User: The target is a response regulator transcription factor from Pelagerythrobacter, possibly just one domain of it.

Target sequence: MDGAETFHVVEPDVRQRAAIARLALAAGHHAEVYASLGELGEYCPAGGLALVRCDGAGNIGGAIAVLRNKAIGLPVIATAPEPDVGQVVRAIRAGALDFLALPASENSFHELLGRLGDEAGEHLAAQRRLIEARKRVGTLTRREREVLDWLTRGQSNKAIAQTLRISPRTVEIHRANMMAKLGARHPAEAVRIRLDADG

Starting nanobody: QVQLQESGGGLVQAGGSLRLSCAASGSISPSYRMGWYRQAPGKQRELVAVIVKEVTYDADSVKGRFTISRDNAKNTVYLQMDSLRPEDTAVYYCNAREGILGGGNYWGQGTQVTVSS

In silico complex, binder last:
Amino acid sequence: MDGAETFHVVEPDVRQRAAIARLALAAGHHAEVYASLGELGEYCPAGGLALVRCDGAGNIGGAIAVLRNKAIGLPVIATAPEPDVGQVVRAIRAGALDFLALPASENSFHELLGRLGDEAGEHLAAQRRLIEARKRVGTLTRREREVLDWLTRGQSNKAIAQTLRISPRTVEIHRANMMAKLGARHPAEAVRIRLDADG
Amino acid sequence: QVQLQESGGGLVQAGGSLRLSCAASGSISPSYRMGWYRQAPGKQRELVAVIVKEVTYDADSVKGRFTISRDNAKNTVYLQMDSLRPEDTAVYYCNAREGILGGGNYWGQGTQVTVSS
């Protein structure tokens, strides 16, 4: 890995969009630019960070929801001109990882990069766990998934068998296959993977 | 794992120079973001300079006076500090990060720089 990341810059103002892209490039990273969140959603990038223009109350929460609905798991950094403390706090509470005041400078951009390491790493690790868990759960048959779902609710094999109207031995077979497909050696690991898949 | 050891700090008169070194005791590729930070008493830690491969950045407060560099053969990063001012007095920390979206994040223990007026 060469340490470079892609910054997805969502900014309606052409000059600000170009300025932010230039900062990312000068710092040794990549930039993709978008006039709107809709444009980013159509492109549907799989990796990087999103820098999303946030004007007015509540804007960034809607943006994060749009990205989540399109399964775009990018960390979001909110941007705005001359933000007050309330705007910054609302953005963070809505799920933004951080905030970048506009216009950005080389200094403010590099300060942002310094802050991102820990928080962005945790966000990315959480998103990778979610994606991997969903992939693994997606390999299960319908019956294996049903057994996992009831196991997650704390049901015994006997109770699961009664609920699904199959024999306890058949439940054991589905459970063994489910555990193997999930790579889980213990029921607790399988439950964790199922919960990680919910996000 | 990467361990970082800073050296080269000390007491210096205003206008003087110091060279800080940060030796890494693990594999550091040129793509690691290597940086120097400083923290004065009662203040938050602030970025001083960064190097990734051949690309460098110096904070506005030190631009033109401090130069970051690296020697990949010695696995060492340097901060050349010229035209020192009393405001530069701080503990200086070396930082190594494998990437900005995860990977290892390593800090040295710091070295004191004191600039007398």

Where does the binder sit?

Advisor: It covers the target's N-terminal stretch, the region around H29 and the helical segment from E106 onward. Binder S31 in CDR1 touches target D2, while framework L47 and CDR2 Y57 lie against target H110. CDR3 reaches target E5, H29, L49 and the area around G114. Numbering is sequential along each chain, with no antibody scheme. All structures and binding outcomes here are computed, not measured.

User: Could the binder mutation R97K cost it some grip on the target?

Advisor: No, the predicted grip tightens. In CDR3, R97 hydrogen-bonds to the target backbone at L113 and G114 and rests against G114 and G117. K97 instead bonds to the backbone of target L116. Its smaller charged tip may fit better, although the contacts alone don't explain the gain. This variant becomes the reference, the best design so far and the base for the next round.

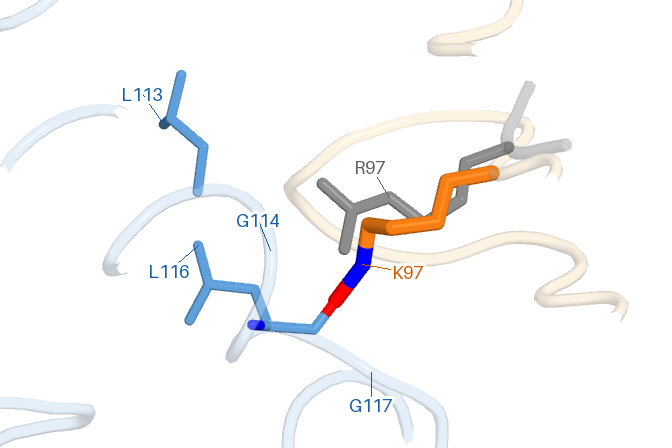
R97K beside target L113, G114, L116 and G117, with the old side chain gray, the new one orange and target residues blue. Each close-up shows one of several predicted models, with close polar atoms joined by dashes; the description keeps to bonds found in a majority of the models.

User: Do R33K, Y57I and G103S strengthen the binder's hold?

Advisor: No, predicted binding is far weaker, with no reliable pose. In the reference, CDR1's R33 bonds to the backbone of target H110, while Y57 lies across target E106, N107 and H110 and hydrogen-bonds to N107. CDR3's G103 only grazes target D118. Losing the broad ring could matter, but the mutations can't be separated. The reference stays.

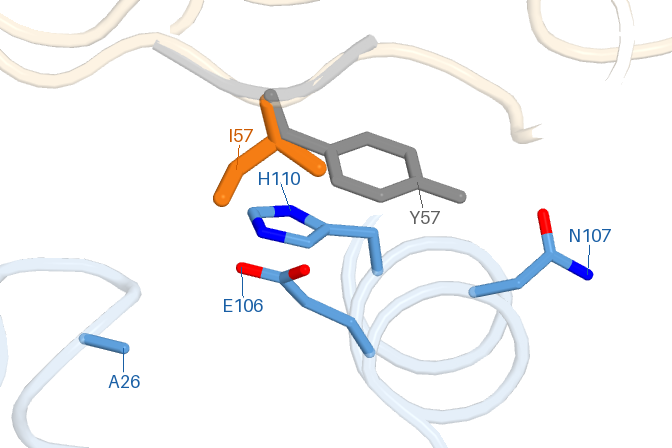
Y57I laid onto the reference pose, near target E106, N107 and H110.

User: Is the variant with L101M, G102L and N105R better, worse or the same as the reference?

Advisor: Far worse in the prediction, which cannot place it confidently. Within CDR3, L101 rests on target E5 and L49, while G102 and N105 skim target G121 and D118 respectively. Larger side chains might crowd the loop or restrict its bending. None is kept.

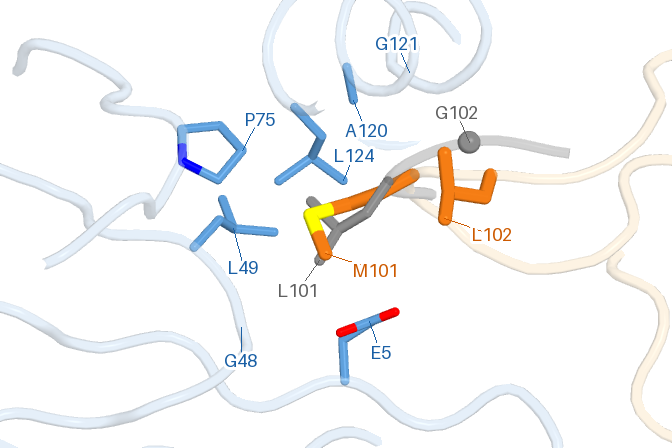
L101M and G102L among target E5, L49, P75 and G121.

User: Evaluate the effect of V55I, Y57R, L101P and G102I on affinity.

Advisor: Predicted affinity drops sharply, and no dependable pose emerges. The set enlarges CDR2's V55, which touches target A27, and removes the ring beside target H110. Proline and isoleucine may also stiffen CDR3 where it meets target L49 and G121. All four are discarded.

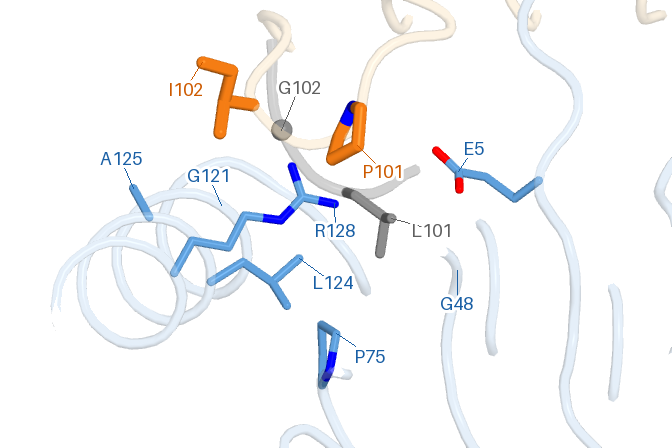
L101P and G102I laid onto the reference pose, near target E5, P75, G121 and L124.

User: Would V55A, L101G and G103S make the binder better?

Advisor: Probably not; it looks far worse, with no settled pose in the model. Alanine offers less surface to target A27, and glycine removes the side chain that meets target E5 and L49. Lost hydrophobic packing is plausible, though G103S could contribute. The reference is unchanged.

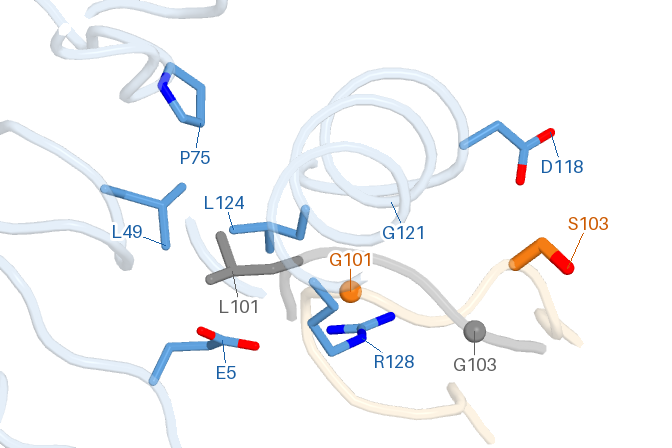
L101G and G103S near target E5, L49, D118 and G121.

User: Could V52F, V55T and I100Y loosen the grip?

Advisor: No, the modelled grip tightens. In CDR2, V52 has no lasting target contact, whereas F52 spreads over target G3, A4, G28 and H29. Those small glycine and alanine residues plausibly leave room for a flat ring. T55 keeps the contact with target A27.

In CDR3, Y100 retains isoleucine's contacts with target E5, H29 and L113, trades F7 for L116 and adds a hydrogen bond to H29. Binder R33 also gains packing on target L113, and K97 a bond to the target G114 backbone. No mutation can take sole credit, and all three enter the reference.

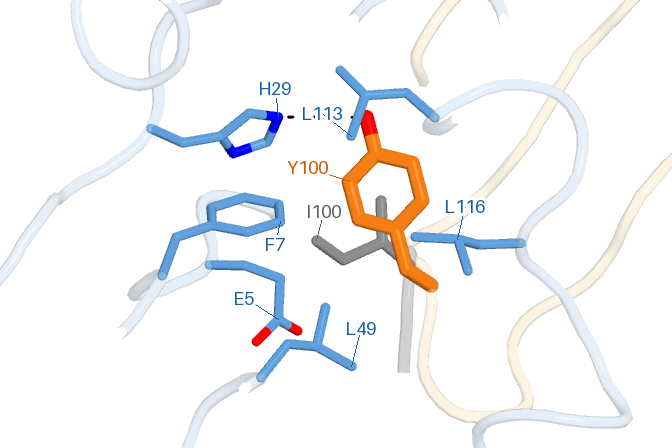
I100Y among target E5, F7, H29, L113 and L116.

User: Do R33S, T55A, K97R and Y100I strengthen binding?

Advisor: No, binding is expected to be much weaker, and the pose is uncertain. Serine is probably too short to replace R33 at target H110 and L113, and isoleucine cannot make tyrosine's bond to target H29. The contacts of T55 and K97 are also at stake. The reference stands.

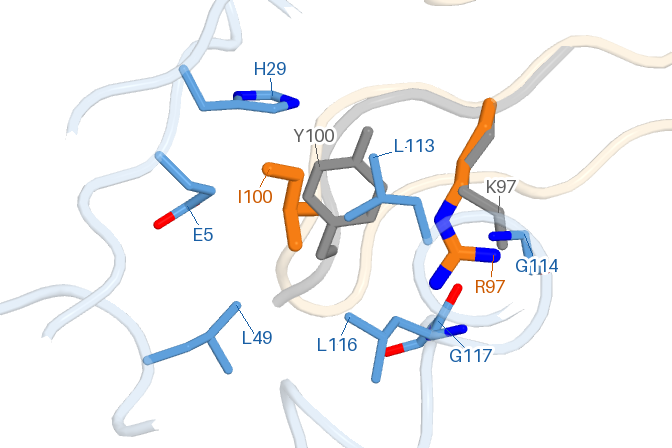
Y100I and K97R laid onto the reference pose, near target H29, L113, G114 and L116.

User: How does P30I alone compare with the reference?

Advisor: It is predicted to be far worse, without a trustworthy pose. P30 in CDR1 makes no steady target contact, so contacts don't explain this. A bulky, branched residue might disturb the loop that carries binder S31 and R33. The mutation is dropped.

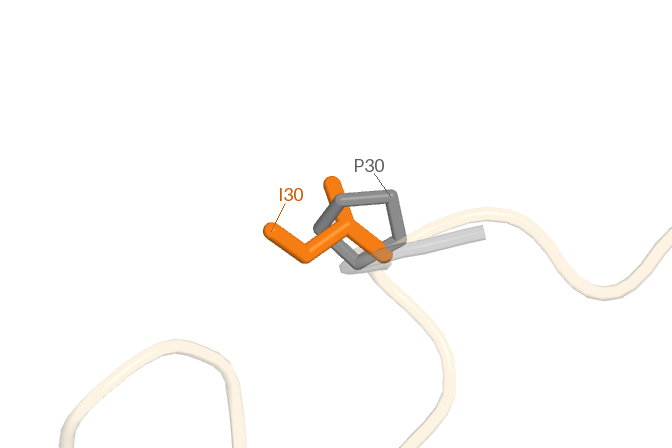
P30I laid onto the reference pose, with no target residue close enough to draw.

User: Evaluate the effect of S31G on affinity.

Advisor: There is no discernible effect on predicted affinity. Serine rests against target D2, while glycine only brushes target M1, D2 and G3. That suggests the serine side chain contributes little. The reference keeps S31.

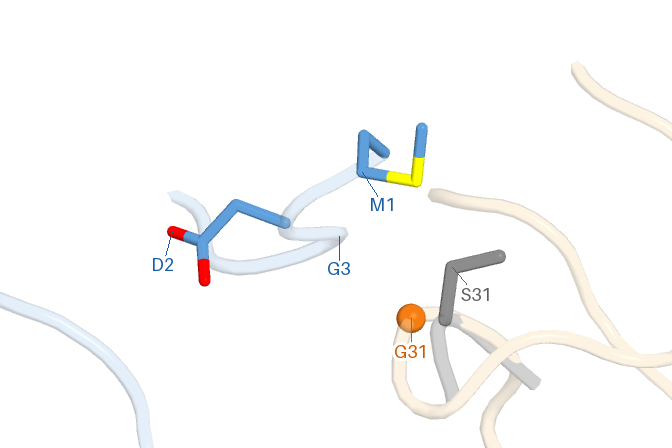
S31G beside target M1, D2 and G3.

User: Would F52I, T55V and Y100I improve the binder?

Advisor: Probably not; the prediction is far worse. I52 merely grazes target A27 and H29, giving up the ring's broad coverage. V55 still touches target A27. I100 keeps tyrosine's packing partners and adds target F7, but loses the bond to H29. Binder L101 gains target G48, while R33 loses target L113. Aliphatic side chains seem poor substitutes for the two rings, and the reference stays.

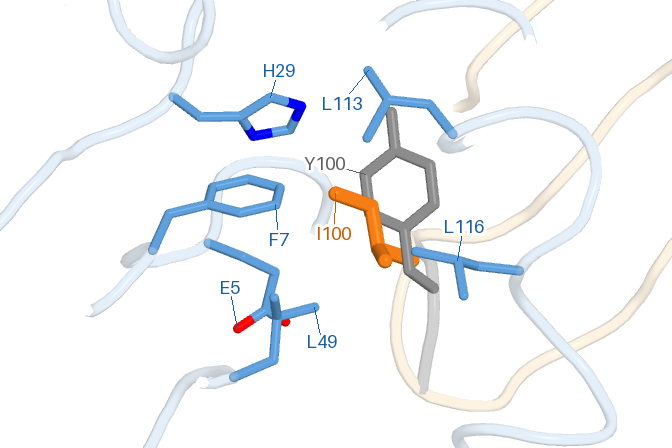
Y100I among target E5, F7, H29, L113 and L116.

User: Could R33S, F52H, T55I and L101I cost the binder some grip?

Advisor: Yes, the computed grip loosens greatly, leaving no convincing pose. The set shortens R33 at target H110, puts a more polar ring over target G28 and adds bulk beside target A27. It also reshapes L101, which in this reference touches target L49 and P75. The cause is unresolved, and nothing carries forward.

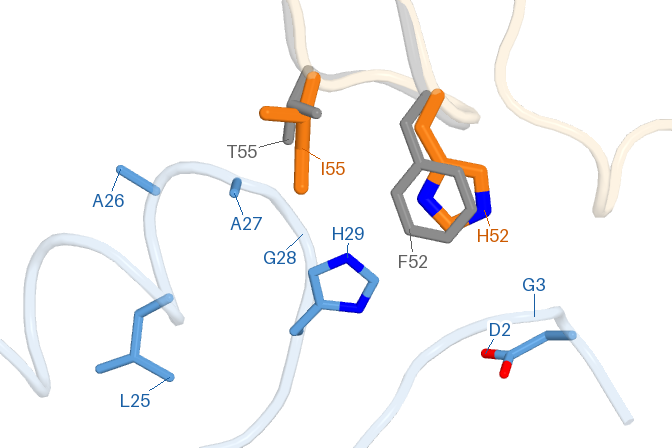
F52H and T55I laid onto the reference pose, near target G3, A27, G28 and H29.

User: Do R33L, F52N and Y57L strengthen the hold?

Advisor: No, the model gives much weaker binding and no clear placement. Leucine's side chain cannot make R33's hydrogen bond to target H110. Both CDR2 rings also go, one from the patch around target G28 and one from beside target N107. Any of these losses could matter. The reference holds.

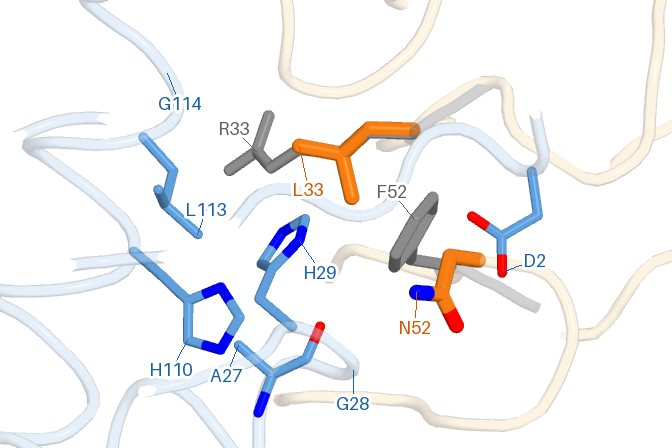
F52N and R33L laid onto the reference pose, near target G28, H29, H110 and L113.

User: Is the variant with F52H, Y100I and L101I better, worse or the same?

Advisor: Worse, as predicted. H52 bonds to the backbone of target A27 but packs only on G28. I100 adds target F7 and L49 while losing the bond to H29. I101 keeps target L49 and exchanges P75 for A120 and L124. Binder R33 also loses target L113, and K97 its bond to target G114. The new contacts apparently don't repay those losses, so the reference remains.

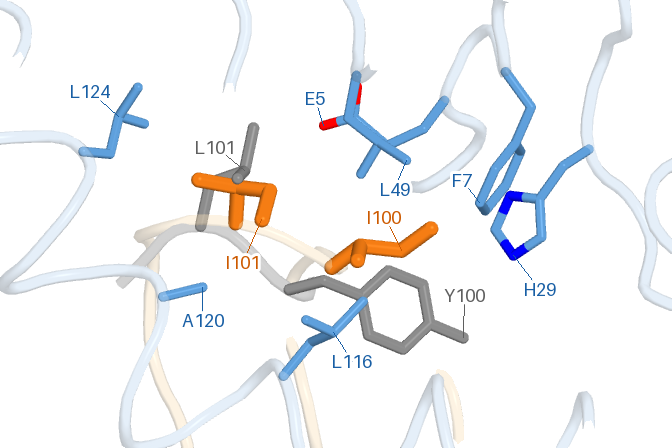
Y100I and L101I among target H29, L49, L116, A120 and L124.

User: Evaluate the effect of F52N, Y57M, K97F and Y100F on affinity.

Advisor: Computed affinity falls steeply, and the pose is unreliable. Both CDR2 rings disappear again. Phenylalanine lacks K97's amine for bonding to the target backbone at G114 and L116, and it lacks Y100's hydroxyl near target H29. The hydroxyl's own worth can't be read from this combination, which is set aside.

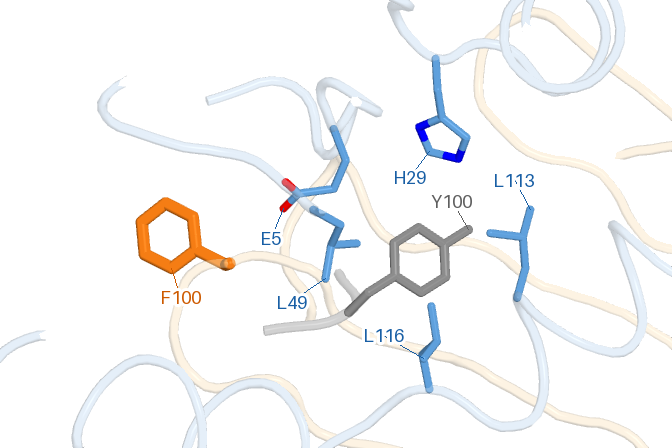
Y100F laid onto the reference pose, near target E5, H29, L113 and L116.

User: Would P30S, Y57F, D58Y and L101I make the binder better?

Advisor: Probably, yes, by the prediction. F57 still covers target E106, N107 and H110 without the bond to N107, suggesting that the ring matters more than the hydroxyl. I101 trades target P75 for A120 and L124 while keeping L49, a hydrophobic patch suited to its branched side chain. Binder Y100 gains a backbone-to-backbone bond with target G117.

Neither position 30 nor CDR2 position 58 touches the target steadily, before or after. L101I also appears in variants that fare worse, so the credit belongs to the set. All four join the reference.

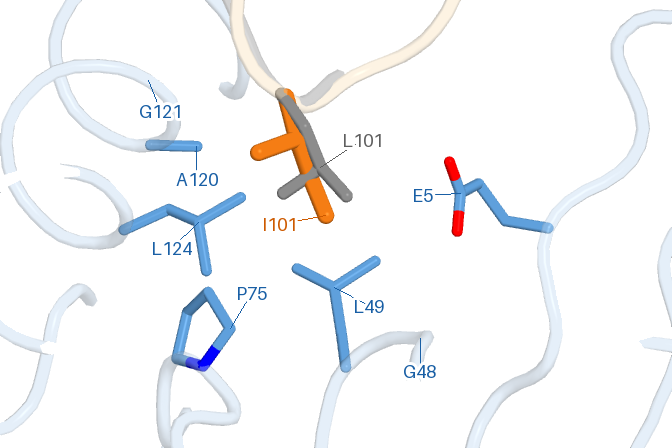
L101I among target L49, P75, A120 and L124.

User: Could S31R weaken the grip?

Advisor: Yes, the predicted grip loosens. Despite its positive charge, arginine only skims target M1, D2 and G3, losing serine's packing on D2. CDR3 seems to shift: the backbones of binder G99 and Y100 bond to target G3, and that of I101 to target E5. Meanwhile K97 loses its hold on target G114, and Y100 its packing on target E5. The new bonds apparently don't compensate, and S31 stays.

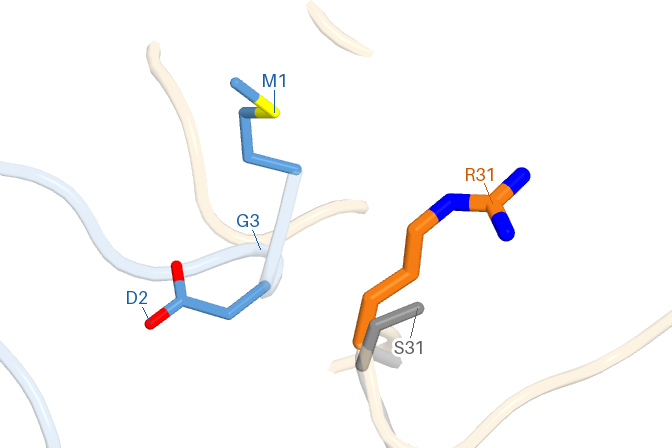
S31R beside target M1, D2 and G3.

User: Which design comes out best overall?

Advisor: The one carrying P30S, V52F, V55T, Y57F, D58Y, K97 in place of arginine, I100Y and L101I. It is predicted to bind far better than the start, with a confidently modelled interface.

Final sequence: QVQLQESGGGLVQAGGSLRLSCAASGSISSSYRMGWYRQAPGKQRELVAVIFKETTFYADSVKGRFTISRDNAKNTVYLQMDSLRPEDTAVYYCNAKEGYIGGGNYWGQGTQVTVSS

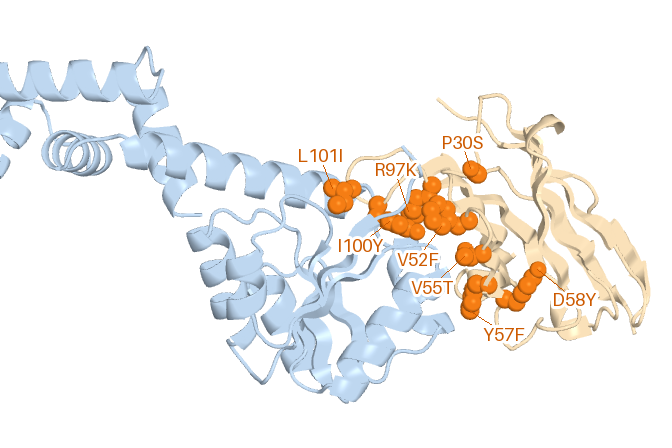
The final complex, with the target pale blue, the binder pale orange and side chains that differ from the start as orange spheres.

User: What does this target want from a binder?

Advisor: The predictions favor aromatic rings at three binder positions: phenylalanine at 52 over target G3, A4, G28 and H29; phenylalanine or tyrosine at 57 against target E106, N107 and H110; and tyrosine at 100, bonding to target H29 and packing on L113 and L116. A branched hydrophobic residue at 101 suits target L49, A120 and L124. These preferences come from combined mutations, so their individual weights are uncertain.

The predictions also favor hydrogen-bond donors facing the target backbone: lysine at 97 for G114 and L116, and arginine at 33 for H110. The best model includes a salt bridge from binder K53 to target D2, and binder L47 and V50 against target H110, though no round tests them. Threonine at 55 fits beside target A27, and position 31 does best small.

They disfavor isoleucine at 30 and arginine at 31, each tested alone. Combinations that replace R33, remove the rings or alter the CDR3 glycines at 102 and 103 also fare poorly.